Nanobody design review: 145_t:CDS:1 from Ambispora leptoticha

The starting design is a 119-residue nanobody set against the protein 145_t:CDS:1, or possibly just one domain of it.

Target: MSDDEDERVTTYSILGGCSLAPALAAGSIMSAPRIFSDMAVMKRRRPVSSAPRWRVYGNGLNLEGYCQNSSCEAYNQSRVIIPLGYRDFRFNIDSYLCKCPLCGSRVREETCGFCNAEYKYSGFQAINDDAKEVNSSWQDAPDGFYTTFDDGHNHFVKWFQLKIEVRRR

Starting nanobody: QVQLVESGGGLVQAGGSLRLSCAASGYTSSIIEMGWYRQAPGKERELVAGIVVSTGITYYADSVKGRFTISRDNAKNTVYLQMNSLKPEDTAVYYCAALRGGDYRTEYWGQGTQVTVSS

Predicted starting complex, target first:
């Protein structure tokens, strides 16, 4: 960490989960539970000095998903990281913010990470024929680490009404 | 533009039942979810129940699960909340909400209907 108070350059290399490319980002009116990390098992990773230029995270909330633009350098690579800073994120209405940092194409976010922030999440997870209300306590994401929920064995669930709240430490 | 109109609120004794209705009008073909929220005095507005239009999947807050049932009449663009075994803590203004899908998602809200449960 240098003297950059609001941004941090970091390298993150990971084998992504086995997810199919989403449908075209624009124009879909089909409502479906969103497939996203269950955010249950946290892992902290240290930054590295060398990483693809689409693997740069910042303080606060970072969303991750695969770029589906076949002309983009990140296509068929690892997930891009979309830094959003210190802001709340409601999946029903804020997904338009998730755009590839290289090409600007819409990205369907499927997991997230935090740095130098406190966060909590709430919503409803689909379980078989039922739905479970989830409401976390405030969790700590310390400076100097990327706090994520992807340990190489992605644990995706269907969410209804998922909200992520973020604040400064 | 979508307009939502709630009805069916009122005063009821504890243990009683009410059925709320929410009629949607305007450009309703783009609505992908509908739901009910409530706000009691001095509390934040909270989700009570929701329904996904395309699949009919429903979900409920833990505080109402087993007592409340959300349903939708596809032909009439109307969503209902059947509220059974009402408790004084269910007293609130109940709001209907609709989520419009597409590239830019928008929420629409009704004006609310008062539900009061007396002991």
């Amino acid at each position: 960490m240098s003297d950059d108070e609001d941004e941090r350059v970091t390298t993150y290399s990971i084998l992504g989960g086995c997810s199919l490319a989403p449908a075209l980002a624009a124009g879909s009116i089909m409502s479906a539970p969103r497939i996203f990390s269950d955010m249950a098992v946290m892992k902290r990773r240290r930054p590295v000095s060398s990483a693809p230029r689409w693997r740069v995270y910042g303080n606060g909330l970072n969303l991750e998903g695969y770029c589906q633009n076949s002309s983009c350098e990140a296509y068929n690579q690892s997930r891009v990281i979309i830094p959003l800073g210190y802001r709340d994120f409601r999946f029903n209405i804020d997904s338009y913010l998730c755009k590839c940092p290289l090409c600007g194409s819409r990205v369907r976010e499927e997991t997230c990470g935090f740095c130098n922030a406190e966060y909590k999440y709430s919503g409803f997870q689909a379980i078989n024929d039922d739905a479970k209300e989830v409401n976390s306590s405030w969790q700590d994401a310390p400076d100097g680490f990327y706090t994520t929920f992807d340990d190489g064995h992605n644990h995706f669930v269907k969410w209804f009404q998922l909200k992520i709240e973020v604040r400064r430490r | 533009q979508v307009q939502l109109v709630e009805s069916g609120g009122g005063l009821v004794q504890a243990g009683g039942s009410l059925r709320l209705s929410c009629a949607a009008s305007g450009y309703t073909s783009s609505i992908i979810e509908m739901g009910w929220y409530r706000q009691a005095p001095g509390k934040e507005r909270e989700l009570v129940a929701g329904i996904v239009v395309s699949t009919g999947i429903t979900y409920y807050a833990d505080s109402v699960k087993g007592r409340f049932t959300i349903s939708r009449d596809n032909a009439k663009n109307t969503v209902y909340l059947q509220m059974n075994s009402l408790k004084p803590e269910d007293t609130a203004v109940y709001y209907c909400a609709a989520l419009r899908g597409g590239d830019y998602r928008t929420e629409y809200w009704g004006q609310g209907t008062q539900v009061t449960v007396s002991s």

Numbering runs sequentially along each chain, without an antibody scheme. All structures and binding effects here are computed from a predicted interface, not measured.

The nanobody sits across two patches. On the strand patch, its CDR2 residues V52, I57 and Y59 rest against target F160, while Y59 and framework L47 cover target F124 and Q161. Binder E33, Y37 and Y59 hydrogen-bond to that glutamine. CDR3 lies along the second patch, formed by target R90, N92 and the helical I93 and Y96. Mutations are always in the binder.

Round 1. The mutations are S54->R in CDR2, with R100->D and D103->P in CDR3. S54 grazes target S31, R100 has no stable partner, and D103 brushes target Y96 and R106. The predicted result is a large setback, with no reliable pose. Such light contacts do not explain it, though proline or the charge reversal might reshape CDR3.

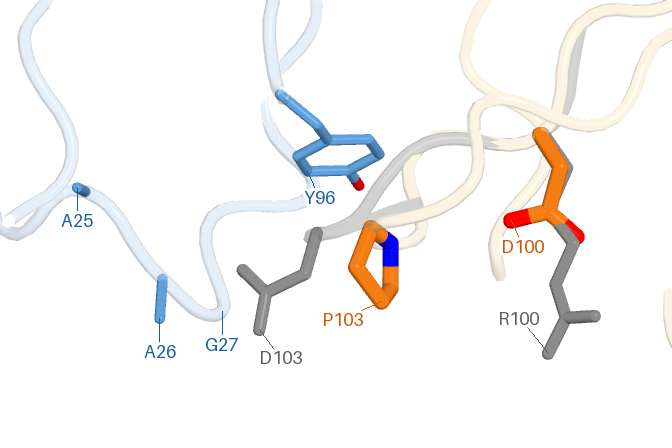
D103->P and R100->D on the earlier pose near target A25, A26, G27 and Y96, with old side chains gray, new ones orange and the target blue. Here and below, any dashes link polar atoms that lie close in one sampled model; the description keeps to bonds found in a majority of the models.

Round 2. I57->F changes a CDR2 residue that touches only target F160. The variant is predicted to far outperform the starting design and becomes the current lead. F57 keeps that contact and reaches target D129, D130 and A131, so the broader ring probably covers surface that isoleucine leaves open.

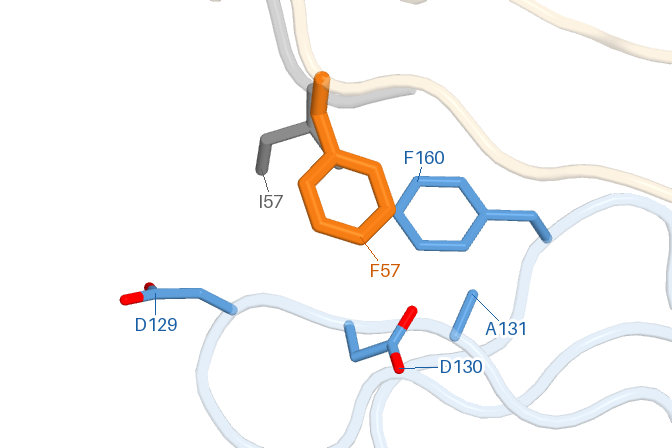
I57->F beside target D129, D130, A131 and F160.

Round 3. F57->M, Y59->I, R105->S and E107->Y come together. F57 and Y59 cover the strand patch, R105 lies against target N92 near R34, and E107 forms a salt bridge with target R90. The modelled grip loosens sharply, and no dependable pose emerges. Losing two rings and a charge pair probably weakens both patches.

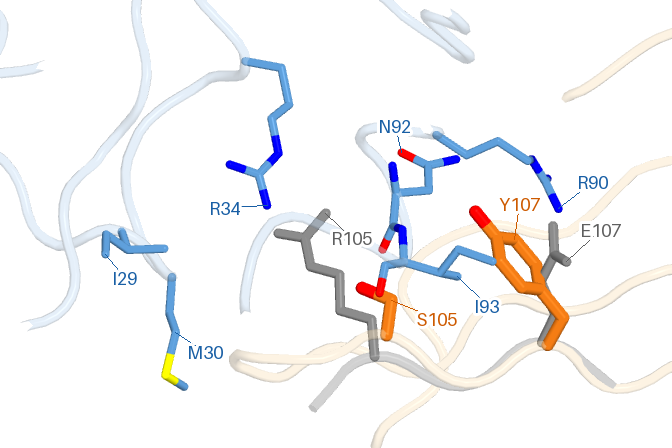
R105->S and E107->Y on the earlier pose, near target R34, R90, N92 and I93.

Round 4. S54->E alters a CDR2 serine with no lasting target contact. Afterwards, the binder is expected to hold about as tightly as the current lead, which stays. E54 only grazes target S31, suggesting a position on the rim of the interface.

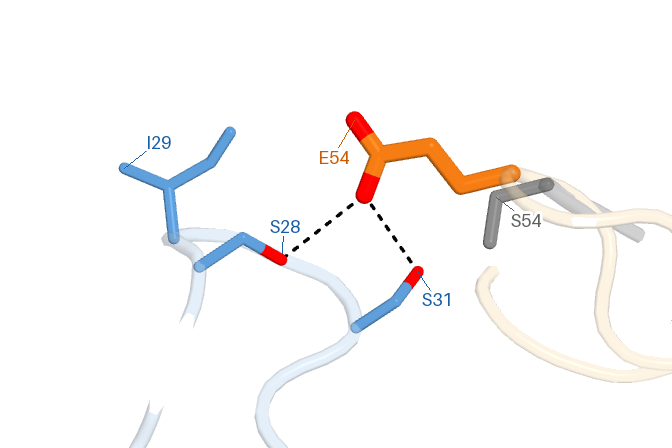
S54->E near target S28, I29 and S31.

Round 5. This round combines T55->D, F57->I, G102->D and E107->L. T55 has no regular partner, F57 spans target D129 to A131 and F160, G102 brushes target M30, and E107 pairs with target R90. The set appears highly detrimental to predicted binding, and its placement is uncertain. Undoing round 2 likely contributes, but the start docks with I57, so the other mutations probably matter too.

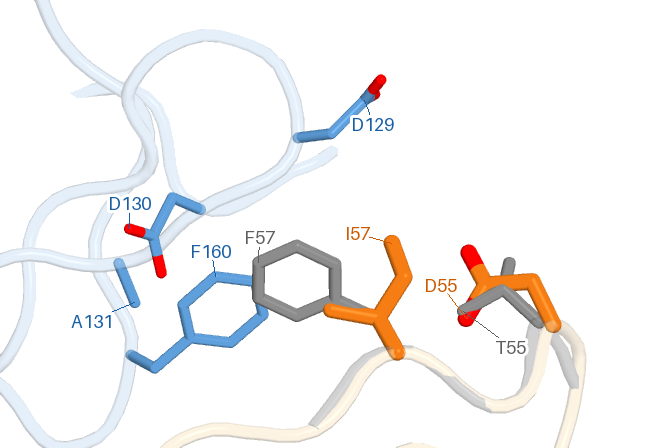
F57->I and T55->D on the earlier pose, by target D129, D130, A131 and F160.

Round 6. The mutations are Y59->F, L99->F and R105->Y. Y59 lies against target F124 and F160 and hydrogen-bonds to Q161, while L99 and R105 both touch target N92. The computed outcome is a major setback, without a trustworthy pose. Two new rings may crowd target N92, and F59 lacks the hydroxyl, but these effects cannot be separated.

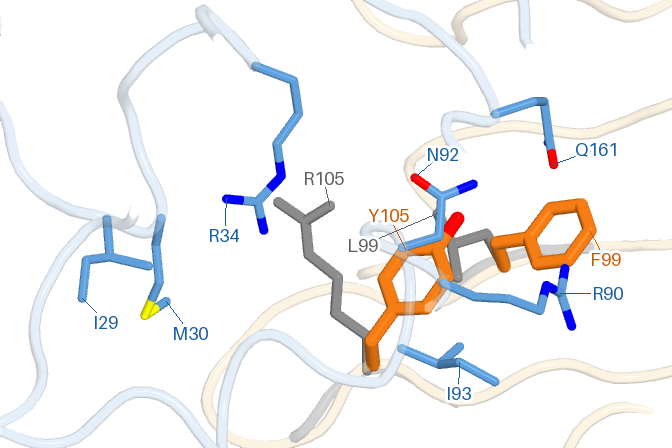
R105->Y and L99->F on the earlier pose, around target R34, N92, I93 and Q161.

Round 7. Y59->F returns with L99->M, G102->S and Y104->R. Y59 bonds to target Q161, and the three CDR3 residues meet target N92, M30 (lightly) and Y96, respectively. The variant is predicted to fall far short of the current lead and finds no convincing pose. One possible cause is that arginine replaces an aromatic contact and brings positive charge toward target R106.

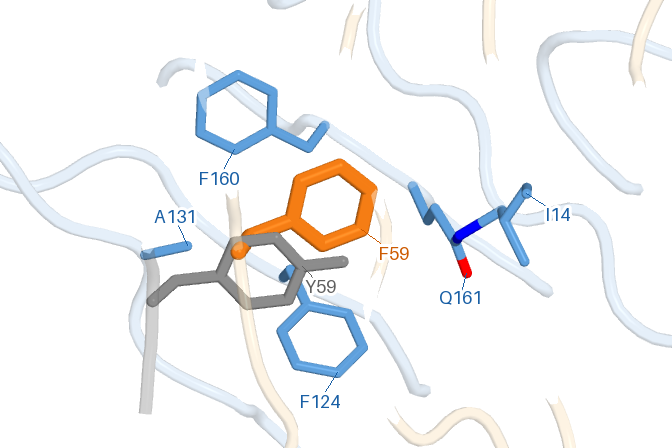
Y59->F among target F124, A131, F160 and Q161.

Round 8. G102->W, Y104->L and R105->F all fall in CDR3, where the old residues skim target M30, rest on Y96 and touch N92, respectively. The predicted grip loosens greatly. W102 still only skims target M30, L104 stays on target Y96, and F105 adds target I93. Binder E33 gains a salt bridge to target R34, while L99 loses target N92. These contacts hardly explain so large a drop.

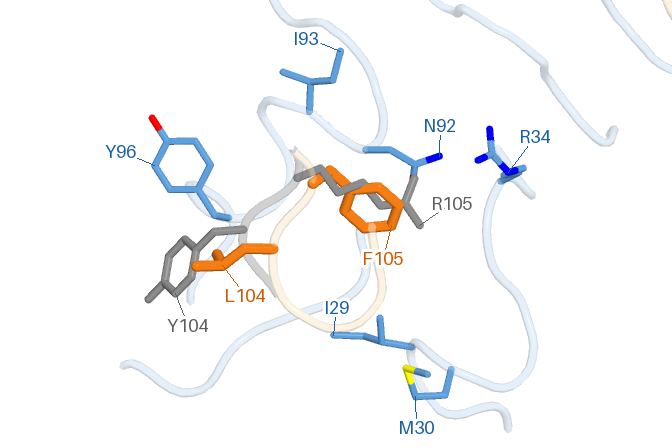
R105->F and Y104->L near target R34, N92, I93 and Y96.

Round 9. The set is F57->K, L99->I and D103->E. F57 lies on target D129 to A131 and F160, L99 touches target N92, and D103 makes a backbone hydrogen bond with target R106. The binder is expected to hold far more loosely than the current lead, and its pose is unresolved. Despite the nearby target aspartates, lysine may be a poor substitute for a flat ring.

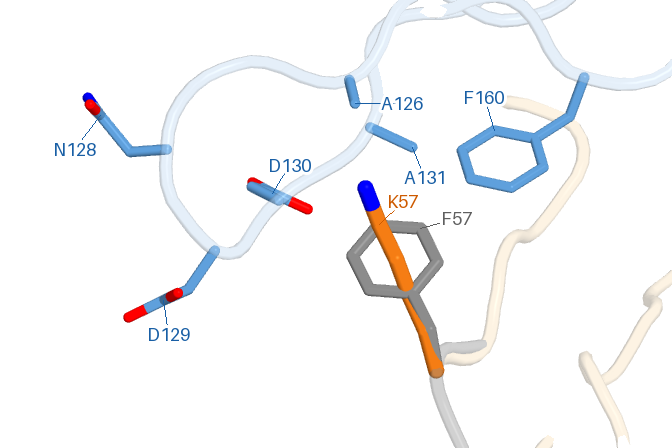
F57->K on the earlier pose, beside target D129, D130, A131 and F160.

Round 10. CDR3 receives L99->W, G101->E, R105->V and E107->Q. L99 and R105 touch target N92, with R105 close to the like-charged target R34. G101 has no steady partner, and E107 pairs with target R90. The combination appears beneficial to predicted binding and becomes the current lead. W99 reaches target I93 and hydrogen-bonds to Q161, E101 bonds to the target A32 backbone, V105 covers target N92 and I93, and Q107 hydrogen-bonds to target R90. Binder E33 gains a salt bridge to target R34, although Y59 loses its bond to target Q161. Less repulsion and more packing plausibly help, but no mutation is isolated here.

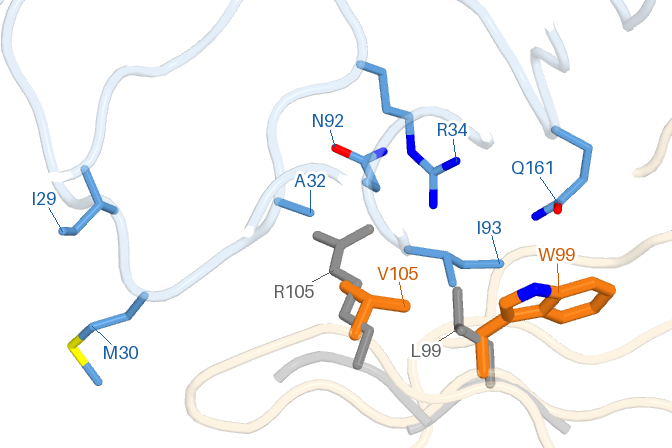
R105->V and L99->W among target R34, N92, I93 and Q161.

Round 11. D103->E lengthens a CDR3 side chain in slight contact with target R106. The prediction is a neutral change, so the current lead stays. E103 touches that arginine just as lightly, and the extra reach seems to add little.

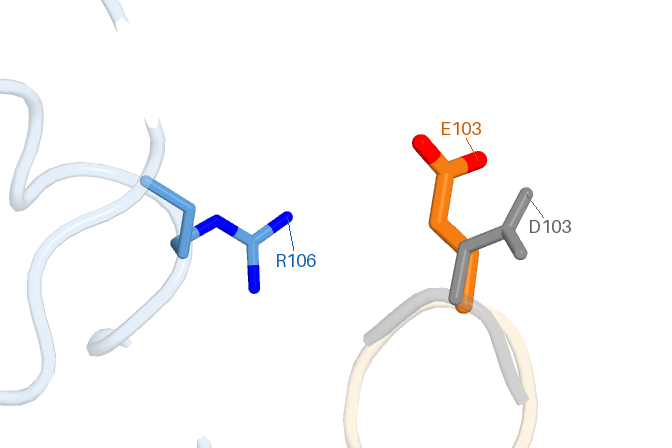
D103->E next to target R106.

Round 12. The mutations are V52->G, Y59->F, V105->D and Q107->H. V52 and Y59 help enclose target F160, V105 and Q107 rest on target I93, and Q107 also bonds to target R90. The variant is computed to underperform the current lead by a wide margin, with no credible pose. Glycine may leave a gap, while aspartate puts charge against a nonpolar side chain.

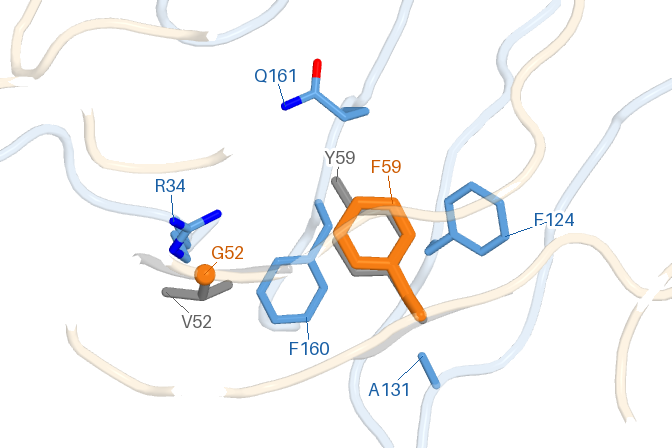
Y59->F and V52->G on the earlier pose, near target F124, F160 and Q161.

Round 13. E33->N in CDR1 joins F57->L and Y104->W. E33 engages target R34 and Q161, F57 covers target F160 and its neighbours, and Y104 lies on target Y96. The modelled grip slackens severely, and no pose is dependable. Leucine may cover too little and tryptophan may be too bulky, though neither is tested alone.

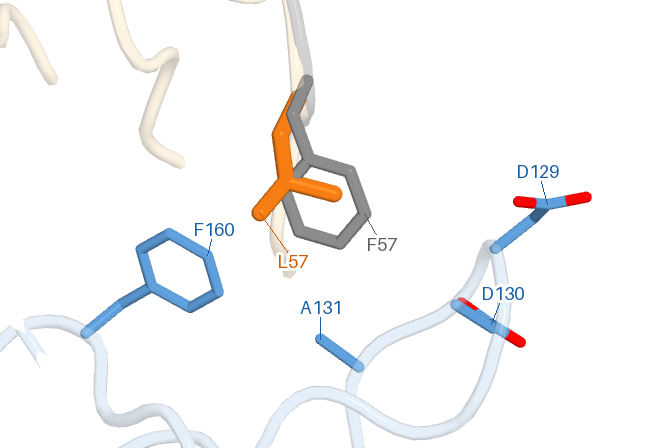
F57->L on the earlier pose, beside target D129, D130, A131 and F160.

Round 14. V105->R restores the original arginine where valine sits on target N92 and I93. The binder is predicted to hold much more loosely than the current lead, which is kept. R105 touches target Y96 instead, and binder W99 loses target I93. This single mutation shows that valine matters in this background, probably because it fits compactly and brings no positive charge toward target R34.

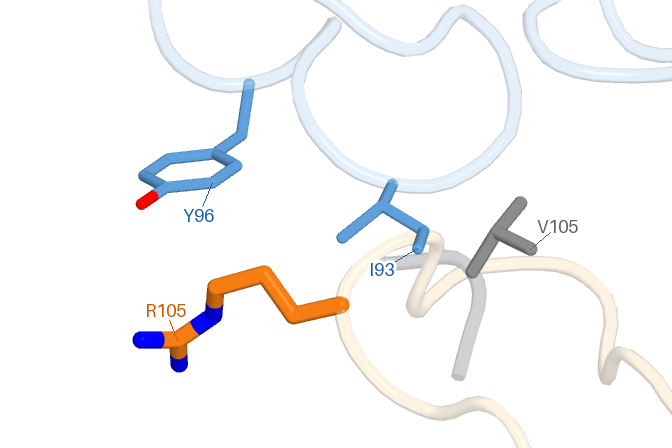
V105->R near target I93 and Y96, with the old binder laid onto the new pose.

Round 15. This round makes I32->E, F57->W, Y59->M and Y104->S. I32 brushes target R34, F57 and Y59 cover the strand patch, and Y104 meets target Y96. The set appears strongly detrimental to computed binding, leaving the pose in doubt. Changing three aromatic contacts at once probably disturbs both patches.

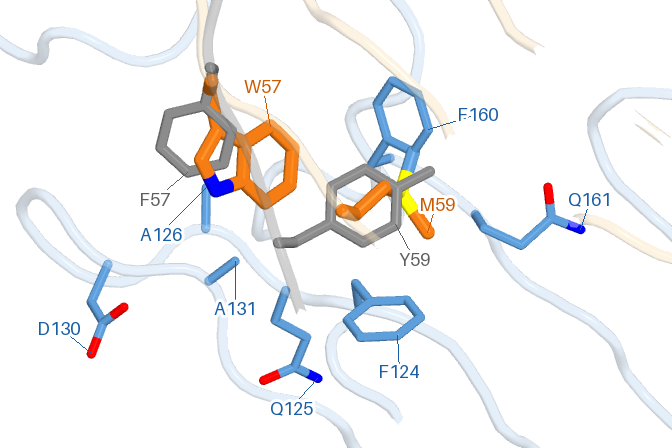
F57->W and Y59->M near target F124, D130, F160 and Q161.

Round 16. The mutations are E33->Q, F57->I and W99->D. E33 forms a salt bridge with target R34, E33 and W99 both bond to target Q161, and F57 spans target D129 to A131 and F160. The predicted net effect is neutral, and the current lead stays. Q33 bonds to the target F160 backbone, I57 keeps only target F160, and D99 grazes target Q161. Binder Y59 regains its bond to target Q161, while K65 loses a salt bridge to target D130. Given round 2, a cost at position 57 may be offset by the other pair.

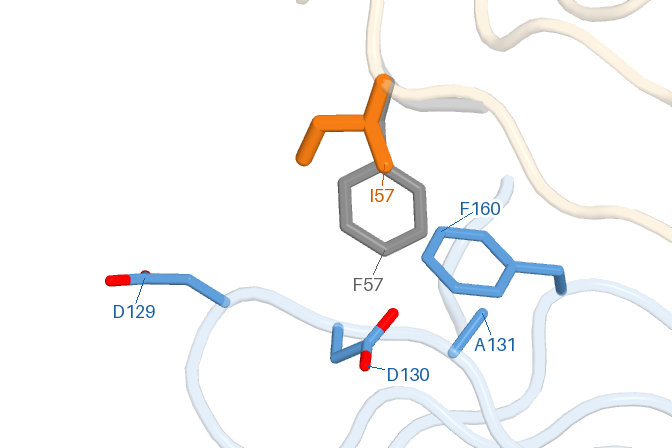
F57->I beside target D129, D130, A131 and F160.

Round 17. E33->Q and W99->D now come with D103->E. As before, E33 engages target R34 and Q161, W99 meets target I93 and Q161, and D103 brushes target R106. The variant is predicted to outperform the current lead and replaces it. Q33 again bonds to the target F160 backbone, D99 makes only light contacts, and E103 forms a backbone hydrogen bond with target R106. Binder K65 again loses its salt bridge. Since D103->E is neutral alone, the gain probably comes from the other pair, with F57 retained.

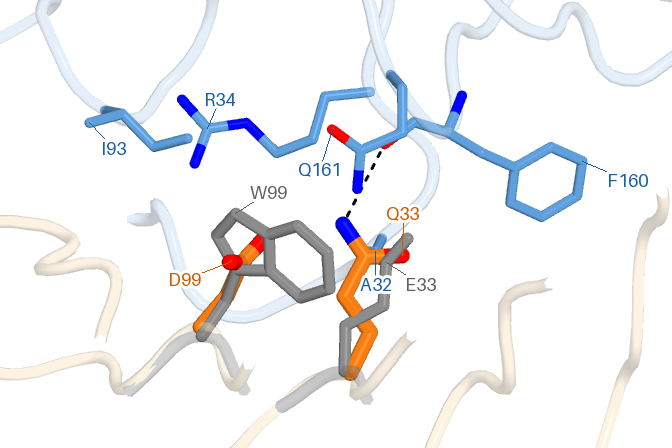
E33->Q and W99->D near target R34, I93, F160 and Q161.

The round 17 design is the best overall, with a confidently modelled interface and predicted binding far better than the start. It carries E33->Q, I57->F, L99->D, G101->E, D103->E, R105->V and E107->Q.

Final nanobody: QVQLVESGGGLVQAGGSLRLSCAASGYTSSIIQMGWYRQAPGKERELVAGIVVSTGFTYYADSVKGRFTISRDNAKNTVYLQMNSLKPEDTAVYYCAADREGEYVTQYWGQGTQVTVSS

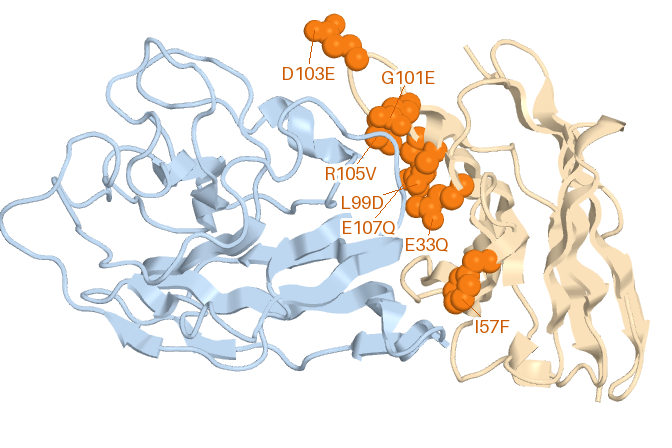
The final complex, with the target pale blue, the binder pale orange and side chains that differ from the start as orange spheres.

On the strand patch, the predictions favor nonpolar and aromatic cover for target F124, F160 and Q161, supplied by binder L47, V52, F57 and Y59. Phenylalanine at 57 has the clearest support, as it extends that cover to target D129 and D130. Glutamine at 33 offers a hydrogen bond to the target F160 backbone, though it is only tested alongside D99.

On the second patch, they favor compact valine at 105 against target N92 and I93, with Y104 on target Y96 and Q107 on target I93. CDR3 accommodates acidic residues at 99, 101 and 103, and position 99 needs no bulk when paired with Q33. Above all, avoid arginine at 105 and a return to isoleucine at 57. Replacing Y59 or Y104 also looks risky: every such variant is predicted to bind far worse, although each carries other mutations too.